Edits to an antibody Fv against a Bacteroidota nucleotidyl transferase domain protein

A helical proline, with a leucine on one side and a tyrosine on the other, marks the site addressed here on a polymerase nucleotidyl transferase domain-containing protein from Bacteroidota. The binder is an antibody Fv, and its heavy and light chains are each numbered sequentially. All structures are computer models, and every effect on binding is predicted from them rather than measured.

Target sequence: MIGKELANNIIEVLLPYMPSKIGIFGSYARNENKEGSDLDILISLKKPISLLKLVQLQQTLTDDLGIPVDLVTENSLKNPRLKQFIYHDLVTIYNEEE

Starting Fv: VH: EVQLVESGGGLVQPGGSLRLSCAASGFTLSSYYIHWVRQAPGKGLEWVARIYASDGNTNYADSVKGRFTISADTSKNTAYLQMNSLRAEDTAVYYCARDKRPSGSIVLAYWGQGTLVTVSS VL: DIQMTQSPSSLSASVGDRVTITCRASQDIGAFLAWYQQKPGKAPKLLIYSADRLESGVPSRFSGSGSGTDFTLTISSLQPEDFATYYCQQGDSLPVTFGQGTKVEIK

Backbone model:
Amino acid sequence: MIGKELANNIIEVLLPYMPSKIGIFGSYARNENKEGSDLDILISLKKPISLLKLVQLQQTLTDDLGIPVDLVTENSLKNPRLKQFIYHDLVTIYNEEE
Amino acid sequence: EVQLVESGGGLVQPGGSLRLSCAASGFTLSSYYIHWVRQAPGKGLEWVARIYASDGNTNYADSVKGRFTISADTSKNTAYLQMNSLRAEDTAVYYCARDKRPSGSIVLAYWGQGTLVTVSS
Amino acid sequence: DIQMTQSPSSLSASVGDRVTITCRASQDIGAFLAWYQQKPGKAPKLLIYSADRLESGVPSRFSGSGSGTDFTLTISSLQPEDFATYYCQQGDSLPVTFGQGTKVEIK
């Protein structure tokens, strides 16, 4: 599945933004990622952020990790089918209640 | 082992200039922000400037804008602080420091031991 | 600019005491807060980052808490080697700003 080192790096970059949960989905979660694959991250934030701030955070993750990142907030998931697909593959790497 | 070693401090008259060096080892300078932070004798810490050597992006505190220039020479793995038009209030120990991570929030995980700059008539 | 205000400015405590230092930001900085220890004649040393994360090699008697504007550094059982000045620092926005420092003296 996703390596412990990469998971720890993702968590370290995101912690200052006060996430309640962080998960990985898509090809990285299924171990189907190839060179150039996007790293798909689902994040739940205690405090909502603007779309501009979300784009800036996505770029920060990409720059720090050296991997193209696709960052999705949990409250932006309105489509039930997409939500079902994402949660089916979701690998939770951080949960503040644990 | 990550190390930062400052040099170039000394005694200078008001209006004078000095160039400080921050020699880095144990990491590639261009991969991180390098900061200068100063501390006047008996006082707290004051952030001065930073540079990301890879793209040359710089930021300065208002107190030094137009007088100080931060730069980097990646071939020597060294950052510099050119200080012009020095004033008595620039008297301080000058530290260079590196962020914990390549980018993201500012967390100064590595510090040099500092170099003293004294600006006095 | 984000102002960082520490309390108290200084304190004296005995070995074994629980010591609490507070830091307040003039605006919401999330968890973009670090704590540093500085001993006389030495460079600052990172203790806590992201408000509550302990830096590697730092004793577990140090802990951080808080988010938004109010933050706390706690030393659960003060040791003689903890004599130092402590600084908080926000890393949310430029310019980087530090609290004025808290000097901890051992009785």
């Amino acid at each position: 599945m996703i390596g412990k080192e990469l998971a720890n790096n993702i968590i370290e970059v995101l912690l200052p933004y006060m996430p309640s949960k962080i998960g990985i989905f898509g090809s990285y979660a299924r171990n189907e990622n190839k060179e150039g694959s996007d790293l798909d991250i689902l994040i739940s934030l205690k405090k909502p952020i603007s779309l501009l701030k979300l784009v800036q955070l996505q770029q920060t993750l990409t720059d720090d990790l050296g991997i193209p990142v696709d960052l999705v907030t949990e409250n932006s998931l309105k489509n039930p089918r997409l939500k079902q697909f994402i949660y089916h593959d979701l690998v939770t790497i951080y949960n503040e209640e644990e | 082992e990550v190390q930062l070693v400052e040099s170039g401090g000394g005694l200078v008259q008001p209006g004078g200039s000095l160039r400080l060096s921050c020699a880095a080892s144990g990491f590639t300078l261009s991969s991180y922000y390098i900061h200068w932070v100063r501390q006047a004798p008996g006082k707290g810490l004051e952030w001065v400037a930073r540079i990301y050597a890879s793209d040359g992006n710089t930021n300065y505190a208002d107190s030094v804008k137009g007088r100080f220039t931060i730069s980097a020479d990646t071939s020597k793995n060294t950052a510099y602080l050119q200080m012009n038009s020095l004033r008595a209030e620039d008297t301080a120990v000058y530290y260079c420091a590196r962020d914990k991570r390549p980018s993201g929030s500012i967390v100064l995980a590595y510090w040099g031991q500092g170099t003293l700059v004294t600006v006095s008539s | 600019d984000i102002q960082m205000t520490q309390s108290p400015s200084s304190l004296s405590a005995s070995v074994g005491d629980r010591v609490t230092i507070t830091c307040r930001a003039s605006q919401d900085i999330g968890a973009f807060l670090a704590w540093y220890q500085q001993k006389p004649g030495k460079a600052p040393k990172l203790l806590i980052y992201s408000a509550d994360r302990l830096e590697s090699g730092v004793p577990s008697r140090f802990s951080g808490s808080g988010s938004g504007t109010d933050f706390t550094l706690t030393i659960s059982s003060l040791q003689p080697e903890d004599f130092a000045t402590y600084y908080c620092q926000q890393g949310d926005s430029l310019p980087v700003t530090f609290g004025q420092g808290t000097k901890v003296e051992i009785k």

At the start, the light chain meets this proline, target P16, through A31 and F32, and also contacts target E12, L15, Y17 and K47. The heavy chain's CDR-H3 lies against target E12, V13 and D64. Each design is made from, and compared with, the best one so far, called the parent.

1. Heavy S103A, heavy I106P and light R53I together are favored by the calculation. In CDR-H3, heavy A103 keeps the serine's backbone hydrogen bond to target D64 and adds packing against D63 and D64. Heavy position 106 has no lasting target contact as either residue. In CDR-L2, light I53 rests on target L15 as the arginine did, and a nonpolar side chain may suit that leucine better. The gain cannot be assigned to any one edit, and all three are carried forward.

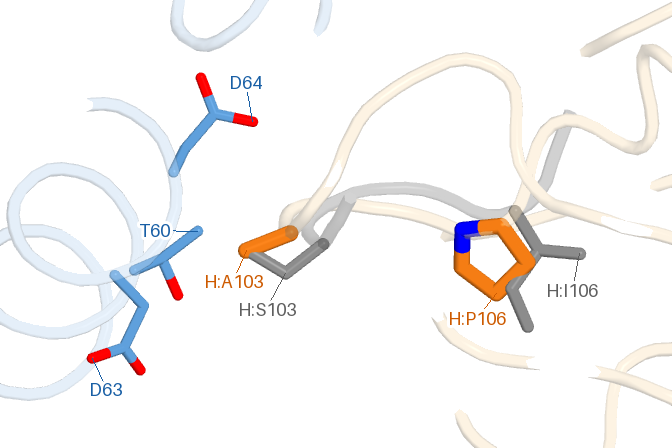
Heavy S103A and I106P near target T60, D63 and D64, with old side chains in gray, new ones in orange and target residues in blue. Each close-up shows one of several predicted models, with close polar atoms joined by dashes; the text counts only contacts that most of the models share.

2. Heavy R101P is strongly disfavored by the calculation. In the parent, this CDR-H3 arginine forms salt bridges with target E12 and D64, hydrogen-bonds to N9 and lies against N9 and V13. Proline has neither the charge nor the reach for these contacts, and it also constrains the backbone. The model finds no reliable placement for the variant, and the parent stays.

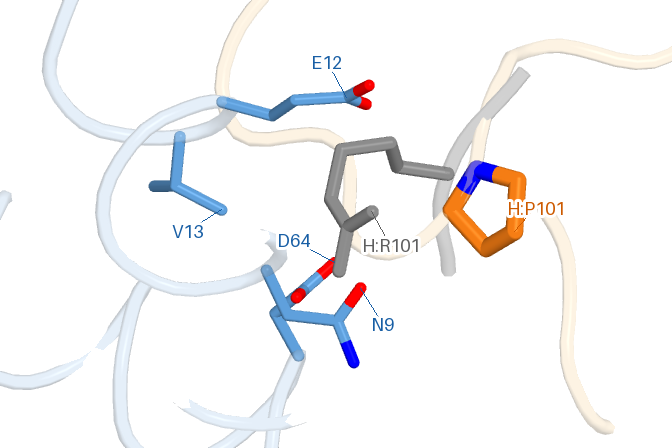
Heavy R101P laid onto the parent's pose, with target N9, E12, V13 and D64.

3. With heavy R101H, the modelled interaction gets much weaker. Histidine can form hydrogen bonds, but it is shorter than arginine and mostly uncharged at neutral pH, so it probably cannot link target E12 and D64. No dependable complex emerges, and the edit is dropped.

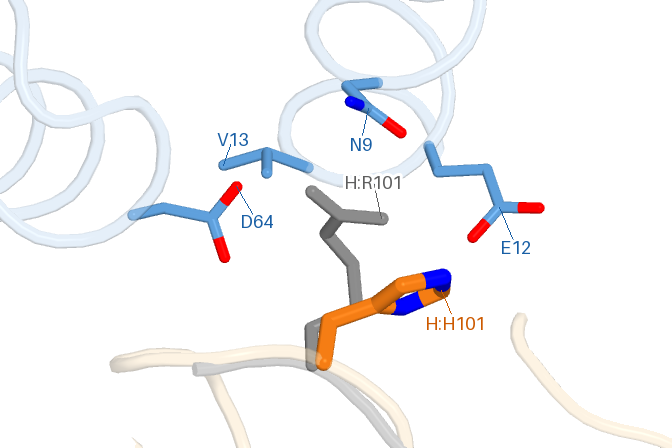
Heavy R101H overlaid on the parent complex beside target N9, E12, V13 and D64.

4. Heavy R101L is computed to be highly unfavorable. Leucine could in principle imitate the arginine's nonpolar contact with target V13, but it offers nothing to N9 or the acidic side chains. With the pose unresolved, the likely reading is that nonpolar contact alone is insufficient here. The parent keeps R101.

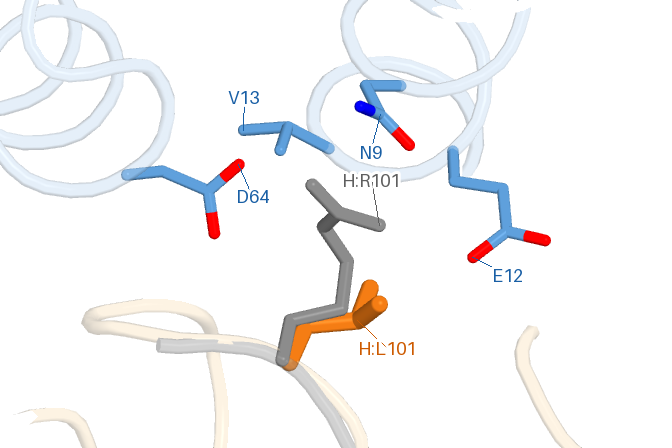
Heavy R101L placed in the parent's pose among target N9, E12, V13 and D64.

5. Light S50L makes the modelled interaction far weaker. The parent's serine, in CDR-L2, only grazes target L15 and P16. Leucine would match those residues chemically, yet the variant has no well-defined binding mode, perhaps because there is too little room for it. The serine is retained.

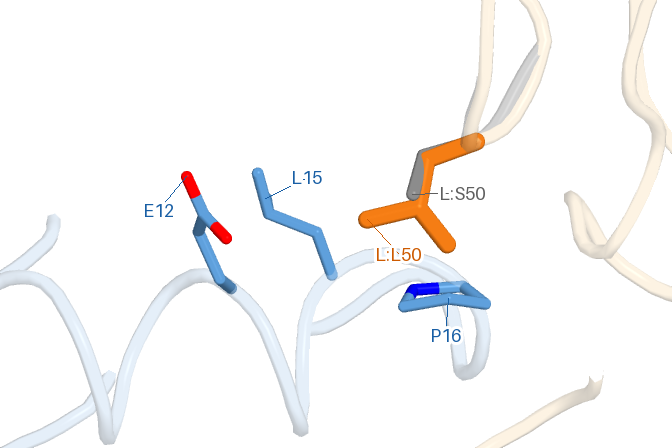
Light S50L superimposed on the parent's pose near target E12, L15 and P16.

6. The calculation strongly disfavors light F32Y. The parent's CDR-L1 phenylalanine lies against target P16 and Y17, and aromatic rings commonly pack well with proline. Tyrosine keeps the ring and adds only a hydroxyl, but the model can no longer place the Fv with confidence. The old contacts do not explain so large a loss, although they hint at a close, nonpolar fit. F32 stays.

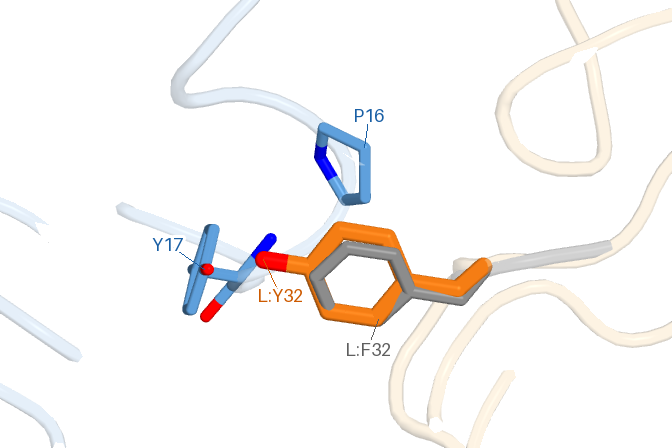
Light F32Y laid onto the parent's pose against target P16 and Y17.

7. Heavy R101K is computed to be very unfavorable. Lysine preserves the positive charge, but its compact amino group replaces a broad, flat guanidinium that can engage several partners at once. The variant yields no trustworthy pose and is discarded. Taken with the proline, histidine and leucine results, this suggests that target N9, E12 and D64 call for arginine's shape as well as its charge.

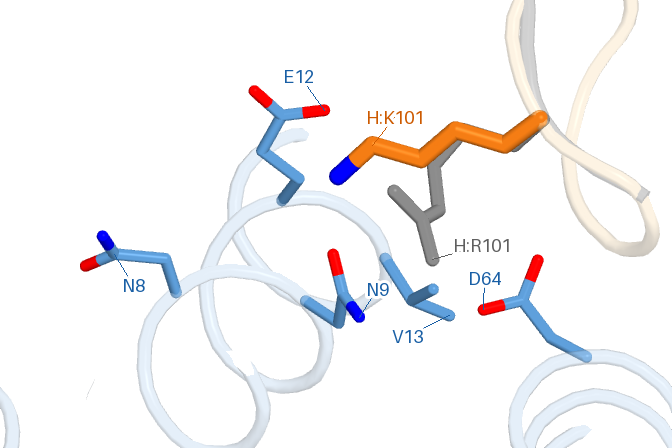
Heavy R101K overlaid on the parent complex, with target N8, N9, E12, V13 and D64.

8. Heavy P102S leaves the modelled interaction much weaker. The proline sits against target D64, between heavy R101 and A103, which both bond to that aspartate. Serine gives up the ring and frees the backbone, which may loosen this stretch of CDR-H3. Its own contacts are uncertain because the complex does not settle, and the parent is unchanged.

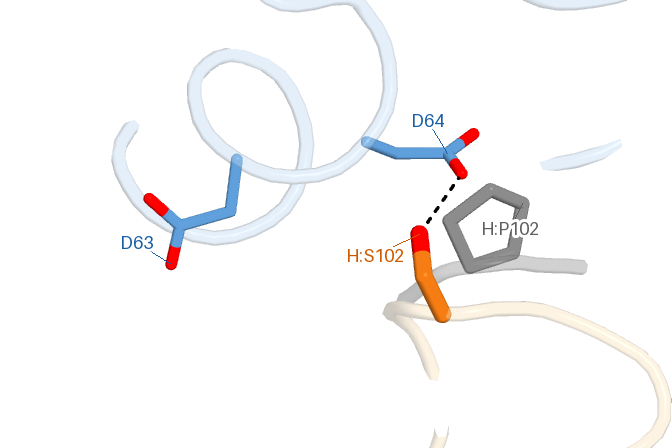
Heavy P102S beside target D63 and D64.

9. Light A31V is heavily disfavored by the calculation. This CDR-L1 alanine packs against target P16, and the backbones of the two residues share a hydrogen bond. So close an approach plausibly leaves no space for a branched side chain. The valine variant has no reliable pose, so alanine remains.

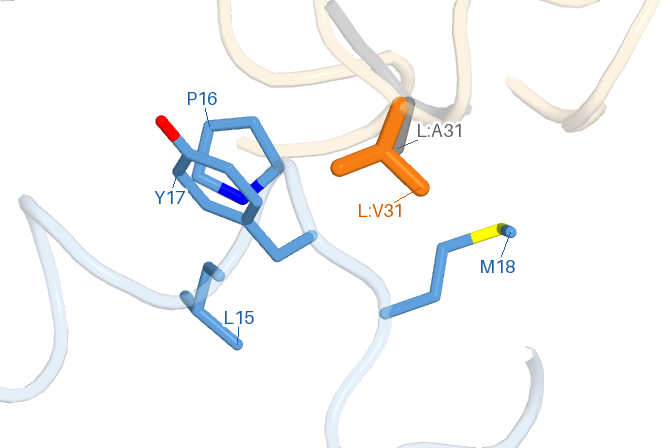
Light A31V placed in the parent's pose near target L15, P16, Y17 and M18.

10. Light F32L combined with light Y49F is computed to be highly unfavorable. The first edit removes the aromatic ring from target P16 and Y17. The second removes the hydroxyl from a framework tyrosine that lies against target E12 and hydrogen-bonds to it. No convincing complex results, and either edit or both could be responsible. Neither is kept.

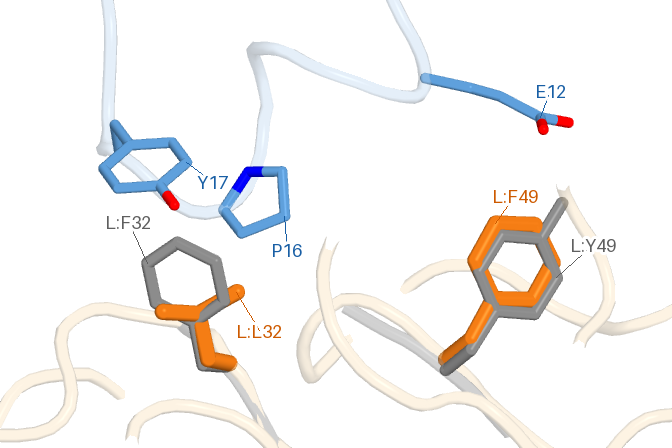
Light F32L and Y49F with target E12, P16 and Y17.

11. With heavy Y52R and heavy G104A, the modelled interaction gets stronger. The CDR-H2 tyrosine has no persistent target contact, whereas R52 forms a salt bridge with target D63. In CDR-H3, G104 only brushes target T60, while A104 packs against V13. Charge pairing and a small added nonpolar contact are both plausible contributors, but their effects are not separated. This design becomes the parent.

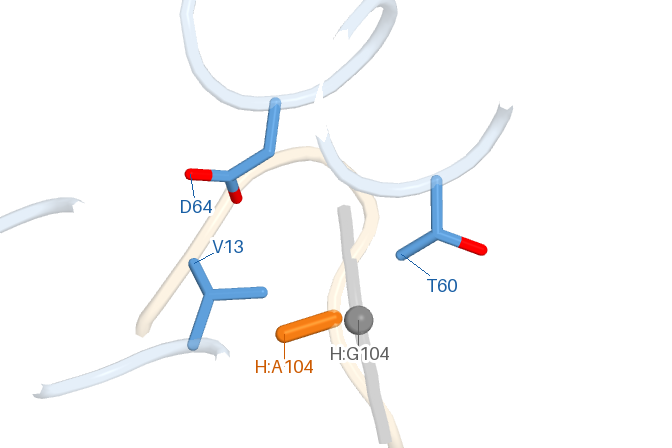
Heavy G104A near target V13, T60 and D64.

12. Light I53V is favored by the calculation. Valine is one carbon smaller than isoleucine, and the packing against target L15 shrinks to a marginal touch. The contacts do not account for the gain, but close packing on L15 from this position appears dispensable. V53 is carried forward.

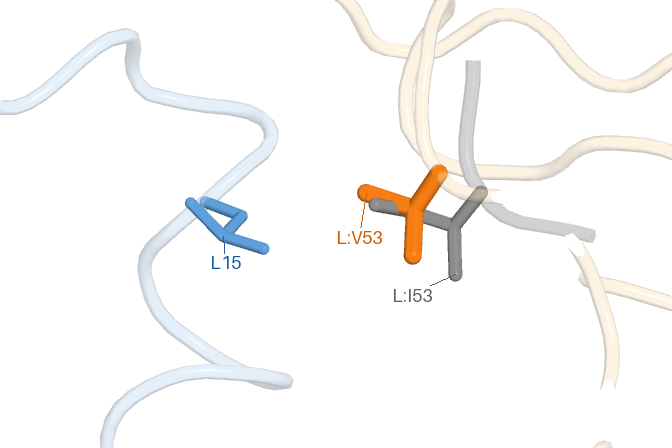
Light I53V next to target L15.

13. Heavy A103S, which restores the starting residue, is computed to be unfavorable. Serine keeps alanine's packing against target D63 and D64 and its backbone hydrogen bond to D64. However, the neighboring heavy A104 loses a backbone hydrogen bond of its own to D64, so the hydroxyl may shift the loop slightly. This single edit shows a preference for alanine in the present parent, and A103 stays.

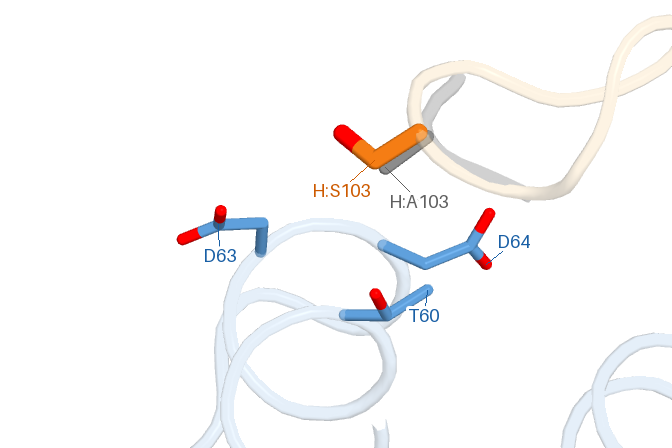
Heavy A103S beside target T60, D63 and D64.

14. Light F32P makes the modelled interaction far weaker. Proline cannot supply the flat aromatic face that meets target P16 and Y17, and it may distort CDR-L1. The pose is indeterminate and the edit is rejected. With tyrosine also disfavored, and leucine disfavored as part of a pair, the position seems to suit phenylalanine specifically.

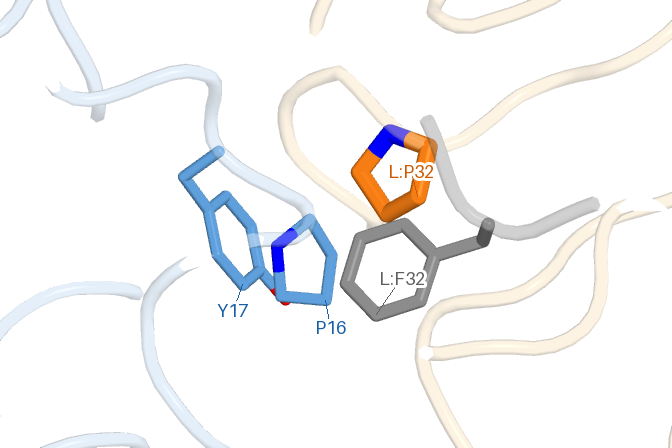
Light F32P against target P16 and Y17.

15. The calculation favors light G30L. The CDR-L1 glycine scarcely reaches target P16 and M18, whereas leucine packs against Y17 and M18, probably covering nonpolar surface that glycine leaves open. Contacts also appear elsewhere: light framework S67 meets target M18, and light D92 in CDR-L3 forms a salt bridge with target K53. The benefit may therefore include a small repositioning of the light chain. The edit is kept.

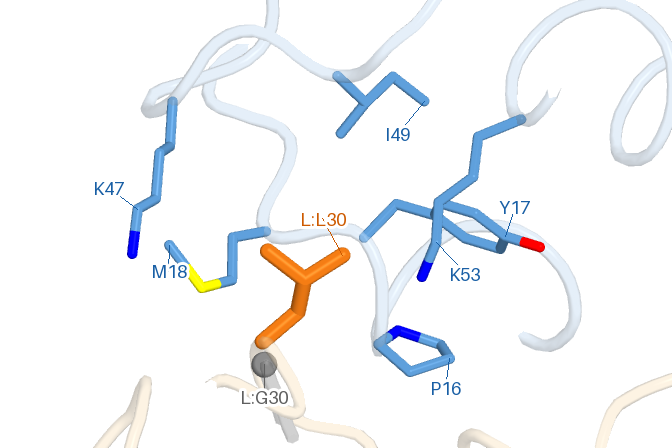
Light G30L with target P16, Y17, M18, K47, I49 and K53.

Design 15 is the best overall. It carries heavy Y52R, S103A, G104A and I106P with light G30L and R53V. Its interface is modelled with confidence, and its predicted interaction is far stronger than that of the starting Fv.

Final Fv: VH: EVQLVESGGGLVQPGGSLRLSCAASGFTLSSYYIHWVRQAPGKGLEWVARIRASDGNTNYADSVKGRFTISADTSKNTAYLQMNSLRAEDTAVYYCARDKRPAASPVLAYWGQGTLVTVSS VL: DIQMTQSPSSLSASVGDRVTITCRASQDILAFLAWYQQKPGKAPKLLIYSADVLESGVPSRFSGSGSGTDFTLTISSLQPEDFATYYCQQGDSLPVTFGQGTKVEIK

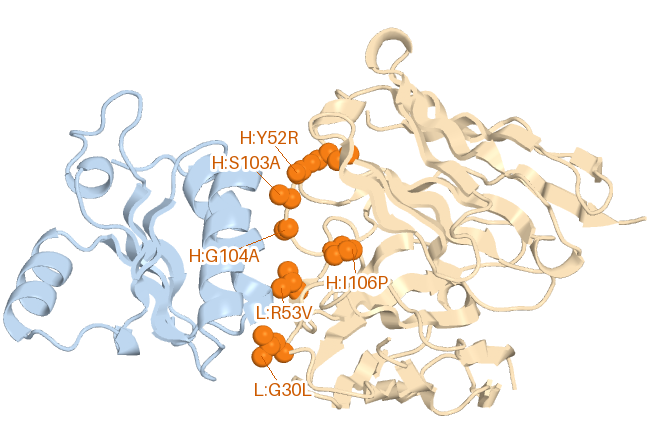
The final complex, with the target in pale blue, the Fv in pale orange and side chains that differ from the start as orange spheres.

On the acidic part of this site, the predictions favor arginine at heavy 101, where it joins target N9, E12 and D64 and lies against V13. They favor proline at heavy 102 and alanine at heavy 103, whose backbone bonds to D64. Heavy R52 opposite target D63 and heavy A104 against V13 are supported as a pair.

Around target P16, Y17 and M18, the predictions favor leucine at light 30, phenylalanine at light 32 and small residues at light 31 and 50. Valine is preferred to isoleucine at light 53. Light Y49 bonds to target E12, and light D28 and D92 pair with target K47 and K53, although none of these light residues is tested alone. The changes predicted to be worth avoiding are replacing heavy R101, even with lysine, putting serine at heavy 102 or 103, adding bulk at light 31 or 50, and altering the ring of light F32.